The target is an HTH luxR-type domain-containing protein from Actinomycetes.

Target sequence: MTQPSGEVPGGAAAAWRSRFVSLFDRAPVALAISDAYGLILGANPAFASAWQLQPGKLEGRRLLDILTPTNDRQLRRLDEALRSRRRSRYPVEVSWQVRGAARHGRVTVEPVSDPQDDVPRLLVSLTEEPGAGRSEQPPEDPADGLGPQEARILPLVAAGASGAAIAREVGLTVDGVNYHVTRLCRRLGVPNRPALVARAYVLGLLDPTAWPPRAAAAGPERP

Starting minibinder: DYEKFYEEIMAKIFKAIAEENGDDDDEDARADFFRRYLNDAVGDFDEEAMEELMEAFQEIMDQ

Backbone model:
């Protein structure tokens, strides 16, 4: 089938709209766009598949009607940021139901400009975490391991790398690194980076025999 | 303007894709993946536009 003639006018806005539709629809990550209040304006196939639906079935639904935030602090932080017109990305842990089965994951909410309105639209990405062991795992222990980014960051902190050096190494901003370090400190109950490193060794998250520091390998079942 | 709107959203989509595939420390593999995605999705970028998008993606990864 050849490309239909005349479907792409010569205007720049039409060209960008066509590129956007193609990139959005074929993105391998689950994406949705909503208004500032969470009314879904569009979702790509990957996003809709999380509910085993076609994308058109989600349009007009509200994000909070199909997703349940499971971390009140994250939700309050997002709400405050949106009211303050902040332009950062905001993670929110969520759960939802598909035909009676619970699923768990994380959404990242990011405001985007709306050319016709001063109130931004929201770009929402969804990552399901089936490998987090939610179906058969006991409640997570604070020491049960690290998220993928935290597993990359913690050894670099232990090696004494600056926030800027860590950011370059792991592909984050300095603020993104600080976010993860702060979260690790809270999770492990420590006030700062030196305490974080010491606690991580005590808890077996870092290999005490390795230099440069690296995450501990899965060892024998020992407390 | 719609042009800036679509560019902003596409940059944020690129960032989301990068984060989903951020377990690759191999810069060449990430670039290869992103180039394949662009070709699959659109397929008619000229070389200059493709290189501009690849540079924008790399800048996002370096943040």

Every structure and every effect on binding described here comes from computation, not experiment.

## Variant 1

Q: How do Y2V, Y6L and E19W, all in the binder's first helix, compare with the starting design?

A: The variant ranks worse, so the start remains the incumbent, the best design so far. Originally, binder Y2 touches target P115 and Q116, Y6 lies against target W16, R17 and F20, and E19 forms a salt bridge with target R89. The variant cannot be placed reliably. Losing aromatic surface or the charge pair could be responsible.

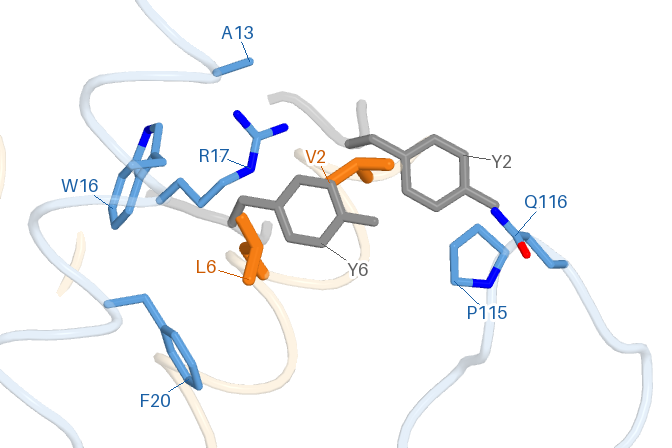
Y6L and Y2V near target W16, R17, F20, P115 and Q116, with old side chains gray, new ones orange and target residues blue. Only one of the repeated predictions is pictured each time, with dashes for its possible hydrogen bonds; the text counts only contacts that most of the models share.

## Variant 2

Q: What follows from E7I in the first helix and D44M in a loop?

A: The calculation strongly favors the pair, and this becomes the incumbent. Binder I7 touches target W16 as the glutamate did, but offers the ring a nonpolar surface. Binder D44 had no consistent partner, whereas M44 rests on target S18 and R19 and hydrogen-bonds to R19 through the backbone. Binder F45 and A49 also reach W16, although Y37 and A41 lose some contacts. Added hydrophobic packing probably helps, but neither mutation is tested alone.

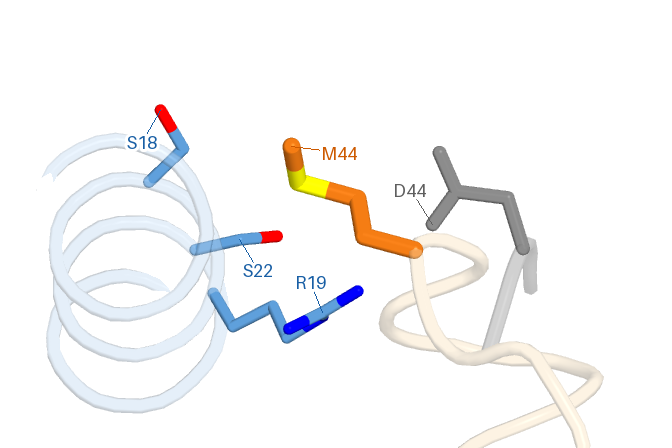
D44M beside target S18, R19 and S22, with the old binder laid onto the new pose.

## Variant 3

Q: How does the first helix respond to M10L and K12H?

A: This variant ranks worse. Binder L10 keeps methionine's partners, target W16, R19, F20 and L23. Binder H12 hydrogen-bonds to target E110 but lacks lysine's salt bridge there and its bond to the target P111 backbone. A shorter, mostly neutral histidine may suit this acidic neighbor less, though branched leucine could also contribute as the pose shifts.

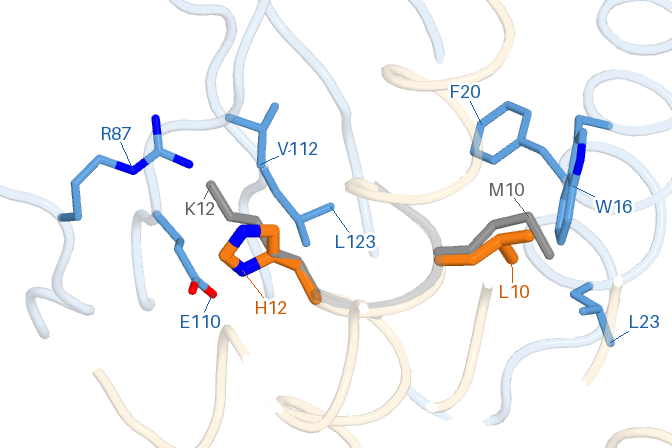
M10L and K12H among target W16, F20, L23, E110 and V112, with the old binder overlaid on the new pose.

## Variant 4

Q: What does D1Y do at the binder's N-terminus?

A: It is disfavored by the calculation. Binder D1 only grazes target P115, while Y1 packs against it, and binder F5 gains target D114. These added contacts do not explain the decline.

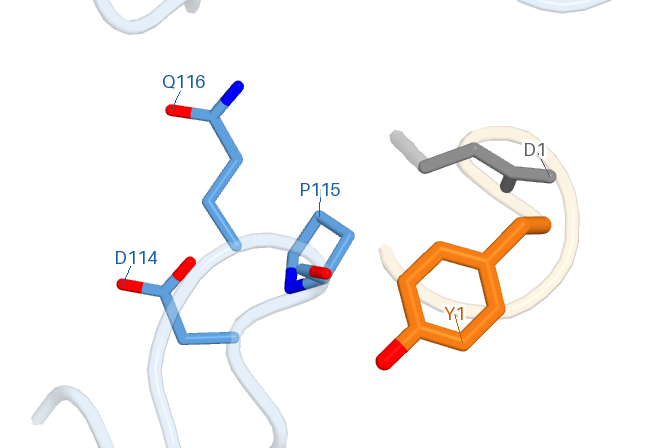
D1Y next to target D114, P115 and Q116.

## Variant 5

Q: What happens when F14G removes a ring from the first helix?

A: The design ranks better, and G14 joins the incumbent. Binder F14 lay against target L23, and glycine makes no lasting contact. Binder L38 now reaches L23 and I9 reaches target L123, while I17 loses target V29. Although glycine usually destabilizes helices, removing the ring may let neighboring side chains settle more closely.

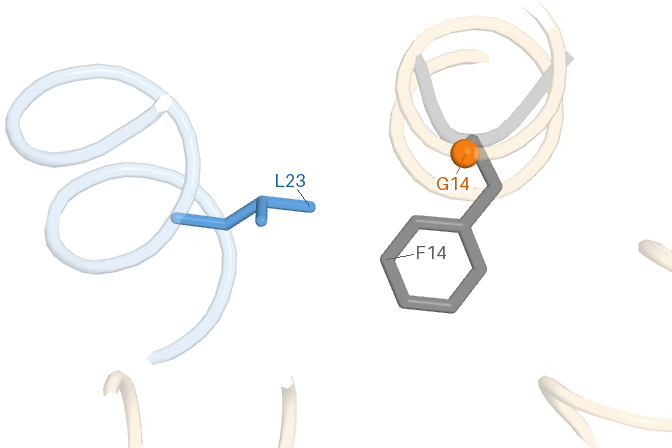
F14G beside target L23.

## Variant 6

Q: How do F34P in the second helix and A49K in the third fare?

A: Together they rank far worse. In the incumbent, binder F34 brushes target L23 and A49 sits against target W16; the variant has no dependable placement. Proline may disrupt the helix, and lysine may fit poorly beside the tryptophan, but their effects cannot be separated.

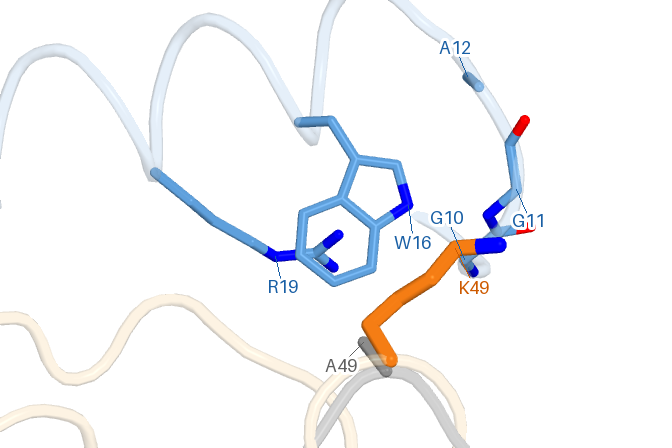
A49K near target A12, W16 and R19, with the variant laid onto the earlier pose.

## Variant 7

Q: What comes of replacing two binder acids through D1A and E3L?

A: The calculation disfavors the combination. Binder A1 gives up a marginal touch on target P115, and L3 retains glutamate's partners, target A12, A13 and W16. Binder K12 gains target V112 while I9 loses target L123. These modest changes offer no clear explanation.

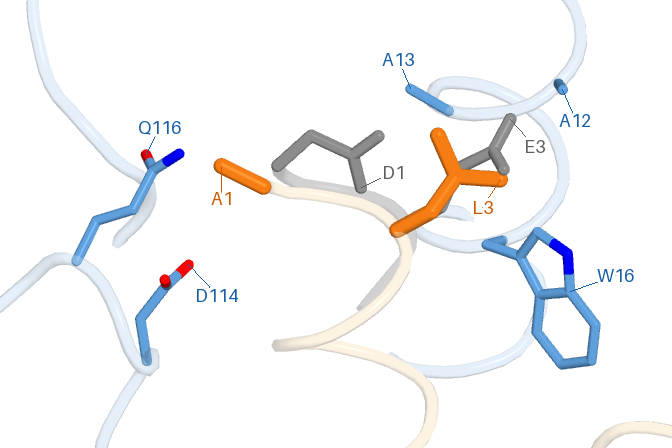
E3L and D1A near target A12, A13, W16, D114 and Q116, with the old binder overlaid on the new pose.

## Variant 8

Q: Where do D1S, F5Y and K15R leave the design?

A: It ranks better, and all three mutations are carried forward. Binder S1 still only skims target P115. Binder Y5 keeps target S113 and P115, no longer packs against V112, and hydrogen-bonds to R121, which phenylalanine could only lean on. Binder R15 adds a salt bridge to target E110 while staying near the like-charged R89. The new polar links plausibly help, though the credit belongs to the set.

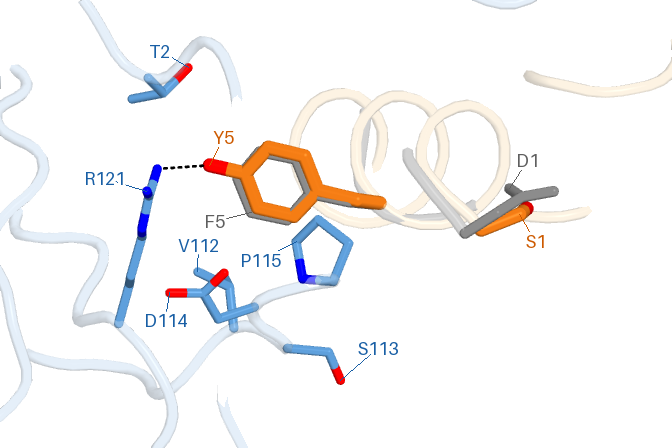
F5Y and D1S near target V112, S113, P115 and R121.

## Variant 9

Q: What if E3L is paired with A49L?

A: The pair is heavily disfavored. Both binder leucines touch target W16, but position 3 loses target A12 and A13. Binder E52 comes off W16, and M44 stops packing against target S18 and R19, although Y37 gains hydrogen bonds to the target backbone. Leucine at 49 may crowd this region, but E3L also appeared in an earlier disfavored variant.

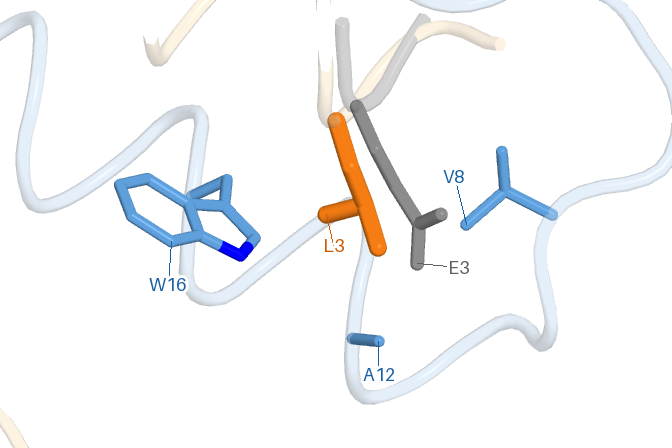
E3L near target V8, A12 and W16, with the old binder laid onto the new pose.

## Variant 10

Q: What is the effect of A49N alone?

A: The ranking is essentially unchanged, and the incumbent keeps alanine. Binder N49 stays on target W16 and adds target R19, which binder V42 also reaches. A modest polar side chain apparently fits here without improving predicted binding.

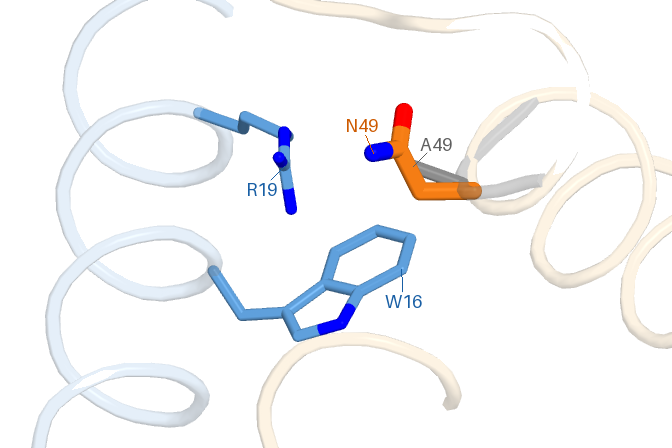
A49N beside target W16 and R19, with the old binder overlaid on the new pose.

## Variant 11

Q: How does the first helix take E3Q, Y5F and M10P?

A: The result ranks far worse. Binder Q3 loses glutamate's hold on target A12, A13 and W16. Binder F5 loses target S113, P115 and the hydrogen bond to R121, merely grazing V112. Binder P10 keeps target F20 and L23 but not W16 or R19. A mid-helix proline could distort this whole face, though all three mutations remove contacts.

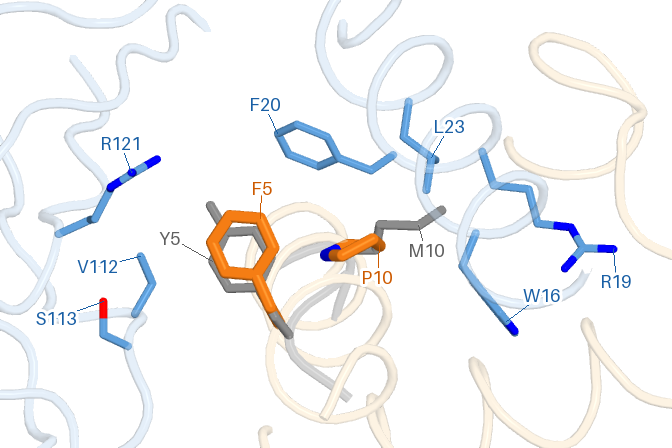
Y5F and M10P among target W16, R19, F20, L23, S113 and R121.

## Variant 12

Q: What does the charge reversal E52R do in the third helix?

A: The calculation is about indifferent, so E52 stays. Binder E52 rests against target W16, whereas arginine hardly reaches it. Neither this contact nor the negative charge appears essential.

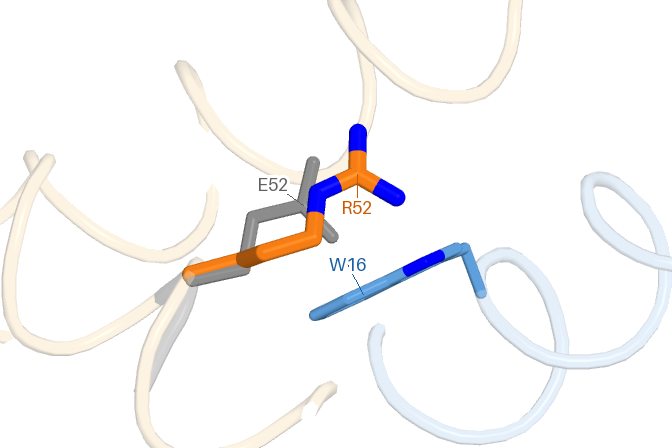
E52R beside target W16, with the old binder laid onto the new pose.

## Variant 13

Q: How do I9L, K12R and A49N perform together?

A: They rank about level with the incumbent and are not adopted. Binder L9 meets the same hydrophobic patch as isoleucine: target F20, I33, V112 and L123. Binder R12 keeps the salt bridge to target E110, loses the P111 backbone bond and adds L123. Binder N49 again touches target W16 and R19. Preserving the nonpolar packing and the charge pair may be enough.

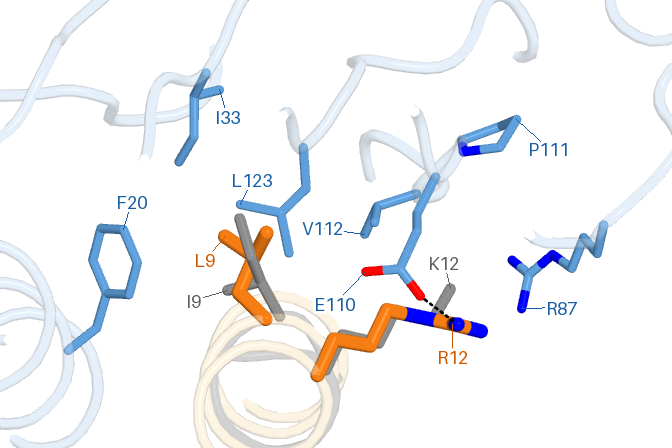
I9L and K12R among target F20, I33, E110, P111, V112 and L123.

## Variant 14

Q: What about A41V in the second helix with L53V in the third?

A: The ranking barely moves, and the incumbent stands. Binder position 41 trades a backbone hydrogen bond with target R26 for packing against it. Binder V53 touches target W16 as leucine did. Valine seems tolerated at both sites, at least in combination.

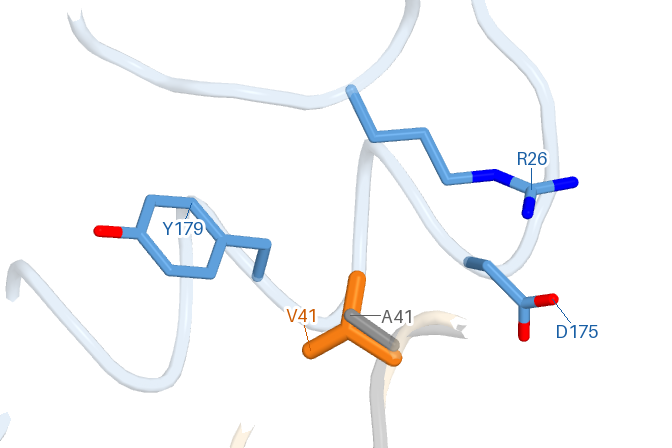
A41V near target R26, D175 and Y179, with the old binder overlaid on the new pose.

## Variant 15

Q: What results from the aromatic swaps Y2F and F34Y?

A: The calculation neither favors nor disfavors them, so neither is kept. Binder F2 holds target P115 and Q116 while exchanging target P4 for target E7, suggesting that the hydroxyl is dispensable. Binder Y34, like phenylalanine, only brushes target L23.

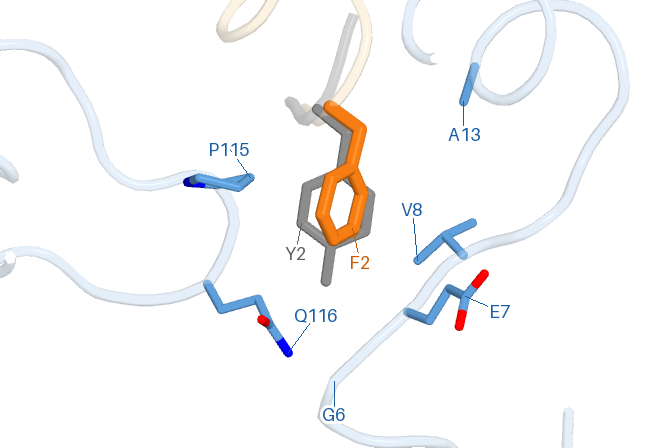
Y2F near target E7, P115 and Q116, with the old binder laid onto the new pose.

## Variant 16

Q: How do the neighboring mutations I7V and E8Q compare with the incumbent?

A: They rank about the same and are left out. Binder V7 still meets target W16. Binder Q8 loses glutamate's salt bridge to target R87, hydrogen bonds to S113 and packing against V112. Binder Y5 and K12 also lose hydrogen bonds. New packing, including binder I13 on target F24, may compensate, or these polar links may contribute little.

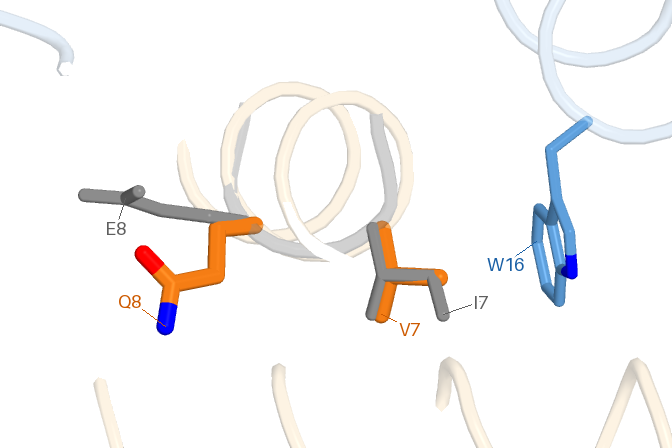
E8Q and I7V with target W16, the old binder overlaid on the new pose.

## What the target wants

The best design is variant 8, carrying D1S, F5Y, E7I, F14G, K15R and D44M. It ranks far better than the start, and its interface is predicted with confidence.

Final sequence: SYEKYYIEIMAKIGRAIAEENGDDDDEDARADFFRRYLNDAVGMFDEEAMEELMEAFQEIMDQ

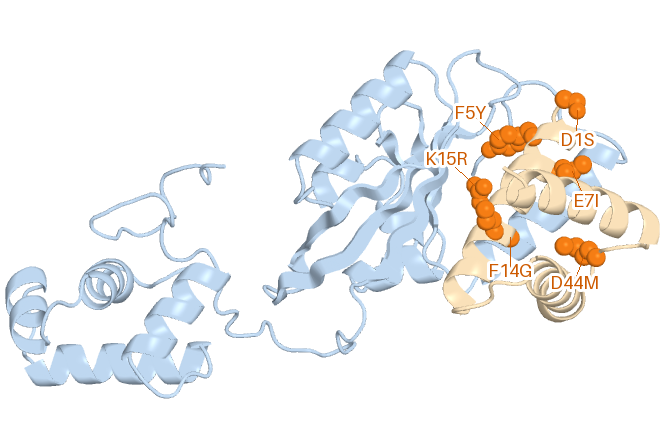
The final complex, with the target pale blue, the binder pale orange and side chains that differ from the start as orange spheres.

The predictions favor nonpolar coverage of the target helix bearing W16, R19, F20 and L23. Binder Y6, I7, M10, M44 and F45 supply much of it, while I9 and I13 extend it to target strand residues such as L123. Position 7 accepts isoleucine or valine, and position 9 isoleucine or leucine. Glycine is preferred to phenylalanine at 14, and alanine or asparagine fits at 49.

Around this core, the favored designs place an aromatic ring at binder position 2 against target P115, tyrosine at 5 near target R121, and positive side chains at 12 and 15 facing target E110. They also retain binder E3 beside target W16 and E19 opposite target R89.

The calculation argues against tyrosine at binder position 1. Less certainly, since these come from combined mutations, it discourages helix prolines, smaller residues at 2 and 6, leucine at 3, histidine at 12, and leucine or lysine at 49. Extra contacts alone do not ensure better predicted binding.